# Designing a minibinder for an EfeO-type cupredoxin-like domain

The binder covers a surface made mostly of loops, with a short stretch of strand, where exposed hydrophobic side chains lie beside polar ones. This surface belongs to the target, an EfeO-type cupredoxin-like domain-containing protein from a mine drainage metagenome.

Target sequence: MKRTLTTFIATLALVALGAGARPAGAAGVTNEVAAAGATSIVASSDGKFTPSTIVMHVGKTTTLHLTSSGGVHGLVSNRLHIPLTRIQPGKTVNVAVTPTKAGTYVLPCAIFCGLNHANMKLTVIVKQ

Starting binder, 68 residues: SIEEARELLAEFQRVARENIGDPAAVDALIHEYYDRLMVVKLQVENDPEFFEILDEFHAFVKEIKAQQ

Backbone model:
Amino acid sequence: MKRTLTTFIATLALVALGAGARPAGAAGVTNEVAAAGATSIVASSDGKFTPSTIVMHVGKTTTLHLTSSGGVHGLVSNRLHIPLTRIQPGKTVNVAVTPTKAGTYVLPCAIFCGLNHANMKLTVIVKQ
Amino acid sequence: SIEEARELLAEFQRVARENIGDPAAVDALIHEYYDRLMVVKLQVENDPEFFEILDEFHAFVKEIKAQQ
Repeated sequence: MKRTLTTFIATLALVALGAGARPAGAAGVTNEVAAAGATSIVASSDGKFTPSTIVMHVGKTTTLHLTSSGGVHGLVSNRLHIPLTRIQPGKTVNVAVTPTKAGTYVLPCAIFCGLNHANMKLTVIVKQ
Repeated sequence: SIEEARELLAEFQRVARENIGDPAAVDALIHEYYDRLMVVKLQVENDPEFFEILDEFHAFVKEIKAQQ
């Protein structure tokens, strides 16, 4: 059975959305995914997510900016509401995560990515 | 269930050995059975026995690839 690849269009975020102070050129406030609630994670063919542990909070959205420095990798979690997400070189995939329950969630790489795959896990610590 | 994951691992080990002379077949089996194990992961979440099964899966893959 072949895995279904879902590609998200992440190009050209509309800057004129409904983010209040957006049109007024409020620099830090107008970045819809930039500083607050965003975390960049790089998946690598040496079998690592970098960082390999991240912290989130119940009810607060964190946008994951997922990239690959080599190879195809993946994340999926029913508990964190992360759909099967394919992470490929040359593309950034953005996944918004709003956890509903505190706890520690260990996410092994969802796509077999070679012999270095064995310890490839992302740990998500969700606090209140 | 953990029982499902154990059965998947045992079946994978059996069919991979039966196909050891065909590296492409073994590679396809590795990907198929890993995908099926991840479906079980979604059901069992953080059960430590599931991660033991994953360790056994990876150890076997390393072993069988070394025999090719």

The binder's second and third helices lie across the target's Val106, Pro108 and Phe112, while the loop between them approaches the target's Val76 to Arg79 loop. Below, residues numbered up to 68 are the binder's, and higher numbers are the target's. All structures and changes in binding come from a model's predictions, not from measurement. Each design alters the parent, meaning the best design so far.

Design 1. In helix 2, His31 changes to Val and Leu42 to His. The histidine rests on the target's Phe112, and the leucine on Val76, Ser77 and Asn78. The pair is computed to be strongly unfavorable. The binder can no longer be placed reliably, perhaps because one contact shrinks while the other turns polar.

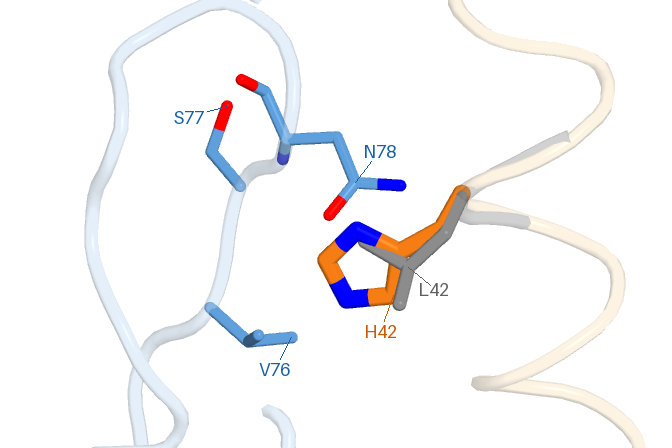
Leu42 to His, overlaid on the parent's pose near target Val76, Ser77 and Asn78, with the old side chain gray, the new one orange and target residues blue. Only one of the repeated predictions is pictured each time, with dashes for its possible hydrogen bonds; the description keeps to bonds found in a majority of the models.

Design 2. Met38 to His and Val39 to Glu alter neighbors in helix 2. Met38 lies against the target's Pro108 and Ala110, while Val39 has no steady partner. The result is computed to be very unfavorable, with no dependable binding position. Polar histidine may suit this nonpolar patch poorly, though the added charge could also matter.

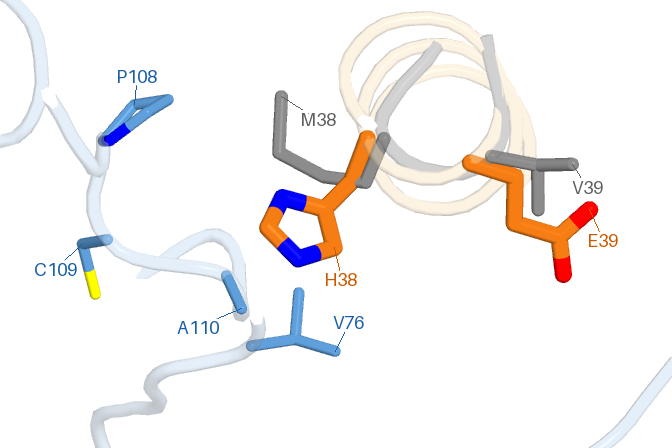
Met38 to His and Val39 to Glu, overlaid on the parent's pose near target Pro108 and Ala110.

Design 3. Met38, on the target's Pro108 and Ala110, changes to Leu, and Lys65, which grazes Leu115 from helix 3, changes to Met. This is computed to be unfavorable, and the new contacts are uncertain. Leucine is still hydrophobic, so any cost at position 38 may come from its branched shape.

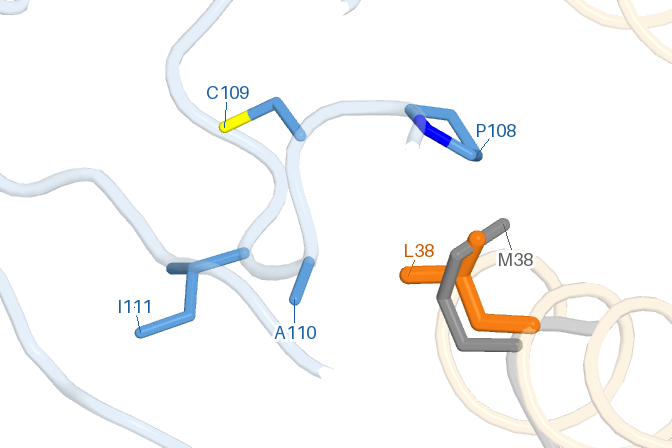
Met38 to Leu beside target Pro108, Cys109, Ala110 and Ile111.

Design 4. Asp35 to Tyr replaces a helix 2 residue that just reaches the target's Ala110, and Glu45 to Gln a loop residue lying against Arg79. Together they are computed to be unfavorable. No clear arrangement emerges, but glutamine would give up any charge attraction to the arginine.

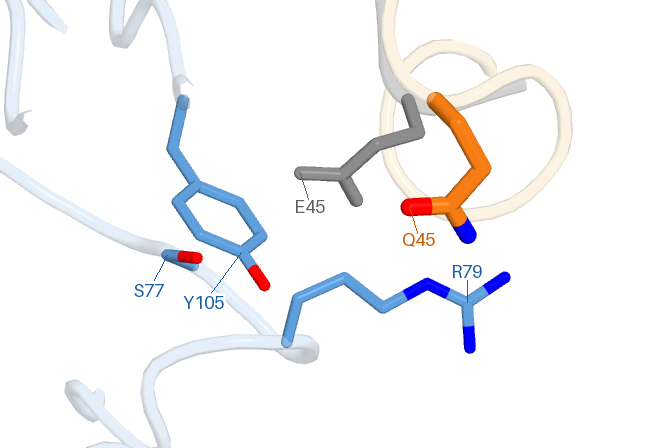
Glu45 to Gln, overlaid on the parent's pose near target Ser77, Arg79 and Tyr105.

Design 5. Asp35, at the edge of the target's Ala110, changes to Asn. Phe51, which meets Val106, Pro108 and Lys121 from helix 3, changes to Met. The combination is computed to be unfavorable, leaving the binder's placement in doubt. Flexible methionine may cover these strand residues less well than a ring.

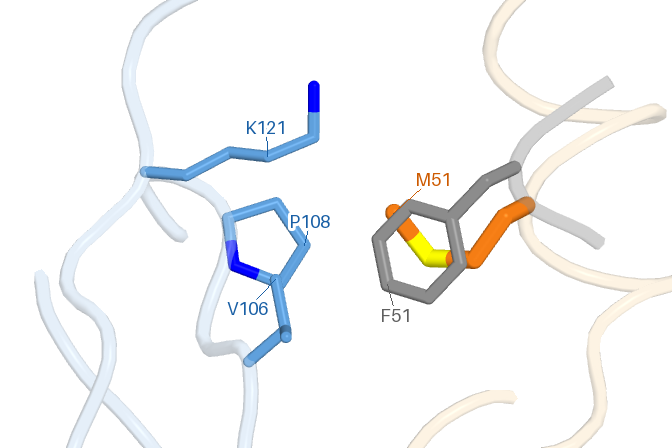
Phe51 to Met beside target Val106, Pro108 and Lys121.

Design 6. The changes are Asn46 to Gly in the loop and His58 to Tyr in helix 3. Asn46 hydrogen-bonds to the target backbone at Thr104 and Val106, and His58 touches His117 and Ala118. This design is computed to be favorable and becomes the parent. Tyr58 keeps both partners and adds Phe112 and Leu115, while Gly46 only brushes Arg79. Elsewhere, binder Val61 and Lys62 reach Leu115, Lys41 bonds to the Val76 backbone, and Tyr34 loses contact with His117. The larger ring plausibly covers the hydrophobic loop better, although glycine's flexibility may also help the binder settle.

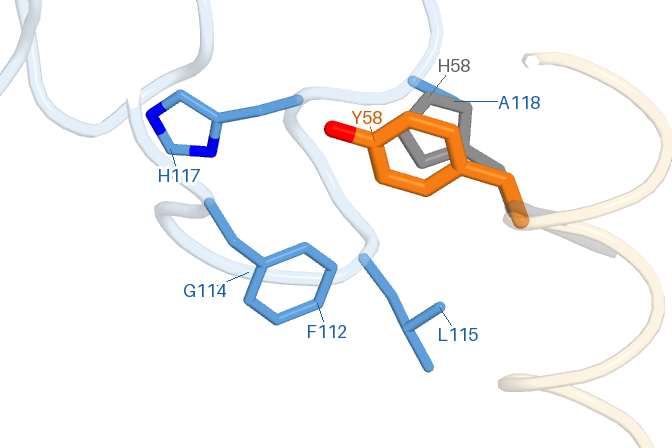
His58 to Tyr beside target Phe112, Leu115, His117 and Ala118.

Design 7. Helix 2 receives Tyr34 to Thr and Leu42 to Phe. Tyr34 hydrogen-bonds to the target's Cys109 backbone and lies against Ala110, Ile111 and Phe112. Leu42 sits on Val76 through Asn78, with a backbone hydrogen bond to Asn78. The outcome is computed to be strongly unfavorable, without a trustworthy fit. Threonine is probably too short to replace tyrosine, and phenylalanine may crowd the target loop.

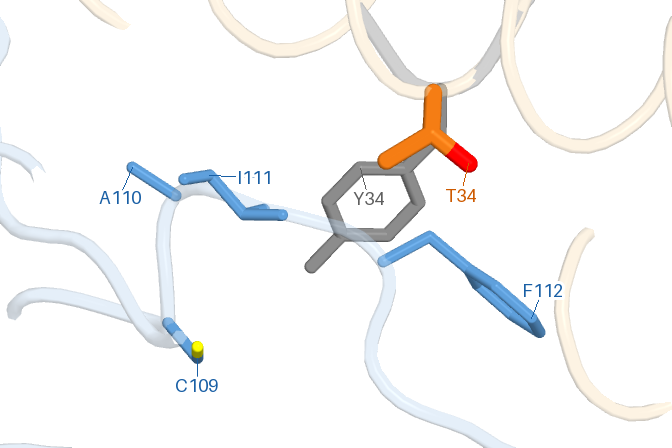
Tyr34 to Thr, overlaid on the parent's pose near target Cys109 through Phe112.

Design 8. Leu42 to Val shortens the side chain on the target's Val76 through Asn78, and Phe51 to Leu the one on Val106, Pro108 and Lys121. The effect is computed to be about neutral, so the parent stays. Val42 still touches Val76 and Asn78, and Leu51 keeps Val106 and Pro108. Preserving the hydrophobic contacts seems sufficient here.

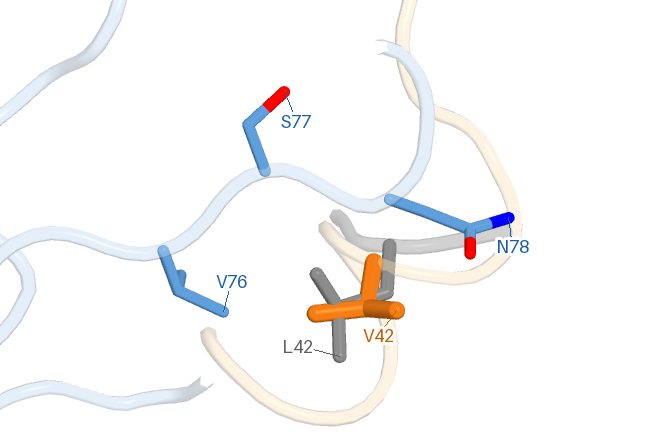
Leu42 to Val beside target Val76, Ser77 and Asn78.

Design 9. In helix 3, Phe57 to Leu alters a contact with the target's Phe112, and Lys62 to Tyr one with Leu115. These changes are computed to be very unfavorable, and the binder finds no convincing position. Lost ring-to-ring packing or added bulk beside Leu115 could be responsible.

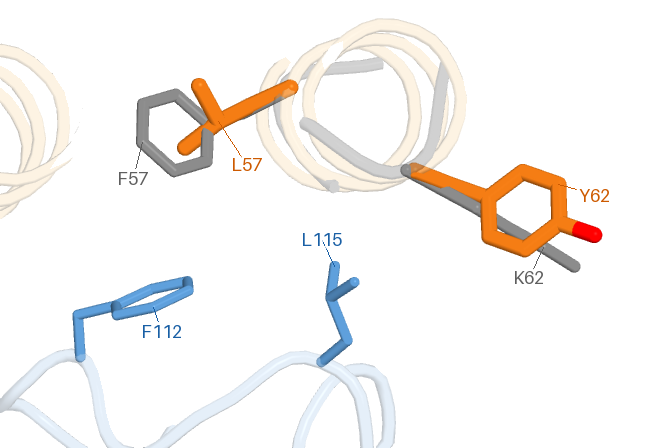
Lys62 to Tyr and Phe57 to Leu, overlaid on the parent's pose near target Phe112 and Leu115.

Design 10. Phe51, on the target's Val106, Pro108 and Lys121, changes to Thr, while Lys65, just within reach of Leu115, changes to Tyr. The pair is computed to be strongly unfavorable, with unresolved contacts. Small, polar threonine may leave bare the patch that leucine could still cover, though Tyr65 may share the blame.

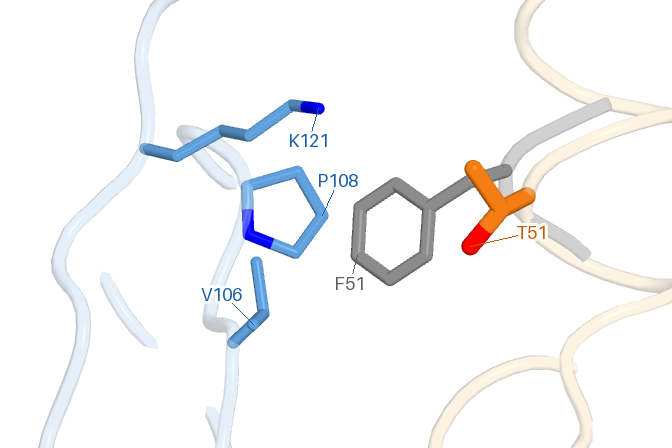
Phe51 to Thr beside target Val106, Pro108 and Lys121.

Design 11. Glu45 to Lys accompanies Phe51 to Leu, over the target's Val106 and Pro108. In this parent, Glu45 lies against Arg79 and hydrogen-bonds to Ser77 and the backbone of Asn78 and Arg79. The design is computed to be highly unfavorable and cannot be placed with confidence. Since design 8 tolerates Leu51, the likelier cause is lysine, which cannot accept hydrogen bonds and brings positive charge near arginine.

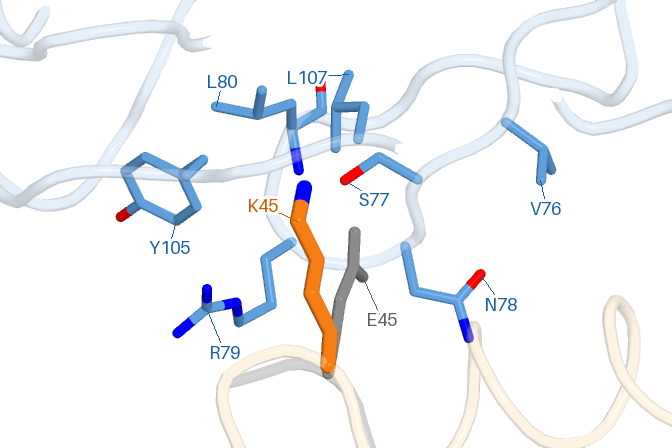
Glu45 to Lys, overlaid on the parent's pose near target Ser77, Asn78 and Arg79.

Design 12. Tyr34, bonded to the target's Cys109 backbone, changes to Trp, and Glu45, bonded to Ser77 through Arg79, changes to Tyr. This is computed to be strongly unfavorable. The interface is uncertain, but both larger rings probably struggle to reproduce the original hydrogen bonds.

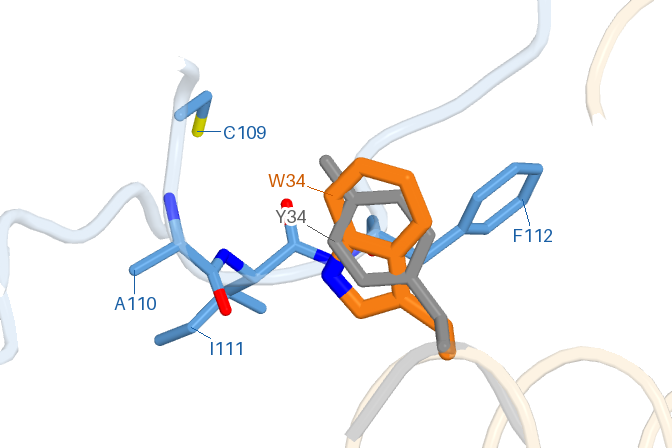
Tyr34 to Trp, overlaid on the parent's pose near target Cys109 through Phe112.

Design 13. Gln43 to Pro affects a loop position with no lasting target contact, and Val61 to Ala trims a helix 3 residue on the target's Leu115. The result is computed to be favorable, and both changes carry forward. Pro43 grazes Asn78 and Ala61 grazes Leu115, while binder Lys65 settles onto Leu115 and Leu42 leaves Ser77. These small shifts do not clearly explain the gain, though proline may stiffen the loop and alanine favors helices.

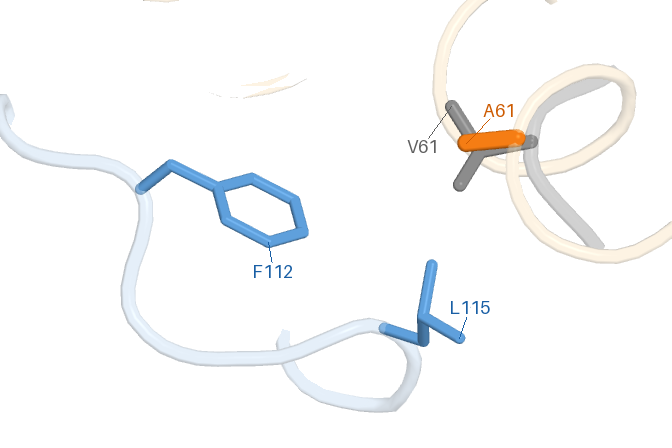
Val61 to Ala beside target Phe112 and Leu115.

Design 14. Phe57 changes to Tyr and Tyr58 to Gly. Both original rings touch the target's Phe112, and Tyr58 also meets Leu115, His117 and Ala118. Together the changes are computed to be very unfavorable. Neither new residue holds a steady contact. Glycine removes a broad packing surface and may loosen helix 3, so the added hydroxyl's own effect is unclear.

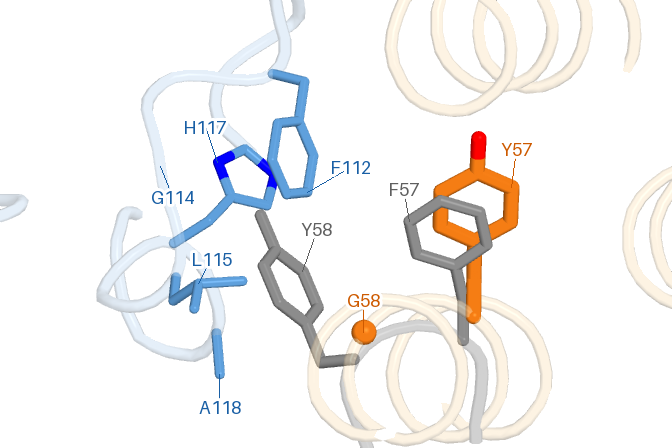
Tyr58 to Gly and Phe57 to Tyr beside target Phe112, Leu115, His117 and Ala118.

Design 15. Tyr58 to Ser replaces the ring lying across the target's Phe112 to Ala118 loop, and Lys62 to His a side chain on Leu115 and Asn116. The outcome is computed to be strongly unfavorable, with no reliable placement. Serine keeps a hydroxyl, hinting that tyrosine's ring or reach matters, although His62 may contribute.

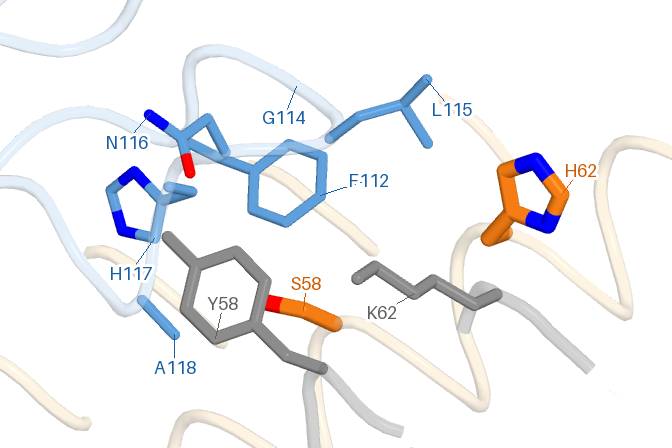
Tyr58 to Ser and Lys62 to His beside target Phe112, Leu115, Asn116 and His117.

Design 16. Ile30, touching the target's Phe112 from helix 2, changes to Trp. Glu45, bonded to Ser77 and the Asn78 backbone, changes to Asp. This pair is computed to be highly unfavorable, and its contacts are unclear. Aspartate keeps the charge but may fall short, while tryptophan may crowd Phe112.

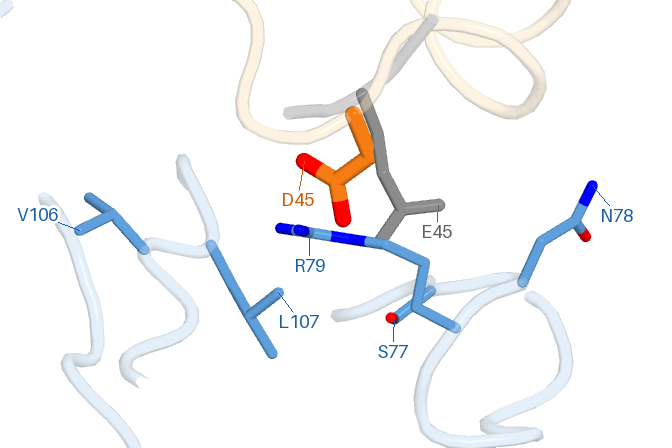
Glu45 to Asp, overlaid on the parent's pose near target Ser77, Asn78 and Arg79.

Design 17. Tyr34 to Ile and Tyr58 to Val replace two rings on the target's Phe112, the first also bonded to the Cys109 backbone. The design is computed to be strongly unfavorable and lacks a credible binding position. Hydrophobicity alone seems insufficient at one or both sites.

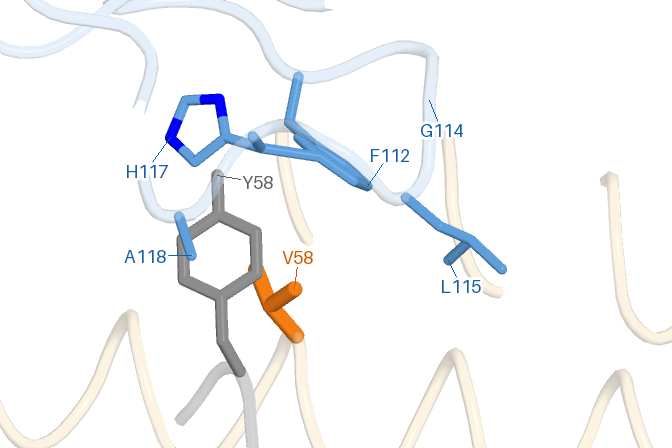
Tyr58 to Val beside target Phe112, Leu115, His117 and Ala118.

Design 18. Lys41 in helix 2, now only skimming the target's Val76 and Pro108, changes to Leu. Lys65, on Leu115, changes to Asn. The combination is computed to be strongly favorable and becomes the parent. Leu41 has no steady target contact, and Asn65 stays on Leu115. Binder Met38 trades Ala110 for Val76, and Phe50 gains Pro108. The changed residues' own contacts do not explain the gain, which may reflect repacking within the binder or the removal of positive charge.

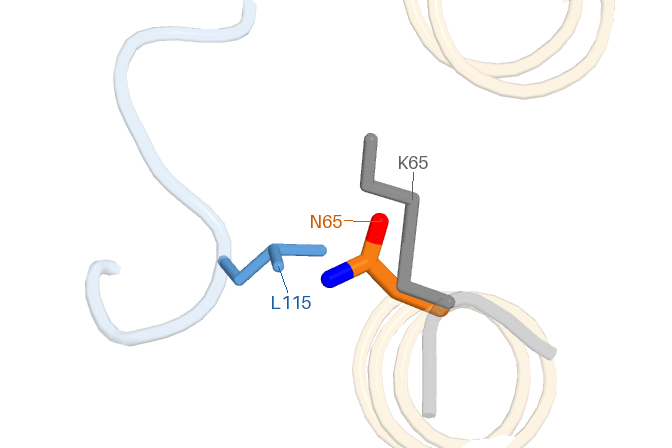
Lys65 to Asn beside target Leu115.

Design 18 is the best overall, carrying Leu41, Pro43, Gly46, Tyr58, Ala61 and Asn65. It is computed to be far more favorable than the start, with a confidently predicted interface.

Final binder: SIEEARELLAEFQRVARENIGDPAAVDALIHEYYDRLMVVLLPVEGDPEFFEILDEFYAFAKEINAQQ

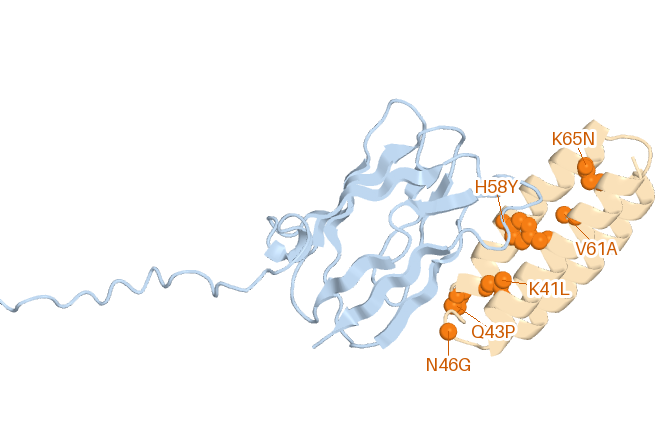
The final complex, with the target pale blue, the binder pale orange and side chains that differ from the start as orange spheres.

Because changes come in pairs, each position's preference is an inference. The predictions favor surrounding the target's Phe112 with binder Ile30, His31 and the rings of Tyr34, Phe57 and Tyr58. Tyrosine appears to suit position 34 through its bond to the Cys109 backbone, and position 58 through its reach to Leu115, His117 and Ala118. Over the target's Val76, Val106 and Pro108, they favor hydrophobic side chains at binder positions 38, 42, 50, 51 and 54, with Val42 and Leu51 tolerated together. Facing Ser77 through Arg79, they favor glutamate at 45, apparently for both charge and length.

The predictions argue against shrinking the rings around the target's Phe112, replacing binder Glu45, or putting polar residues at 38, 42 or 51. Designs with larger aromatic side chains at 30, 34 or 42 also fare poorly. Apart from Tyr58, the retained changes lie at the margins of the final interface, so the predictions favor keeping the central contacts while adjusting the loop and helices that hold them.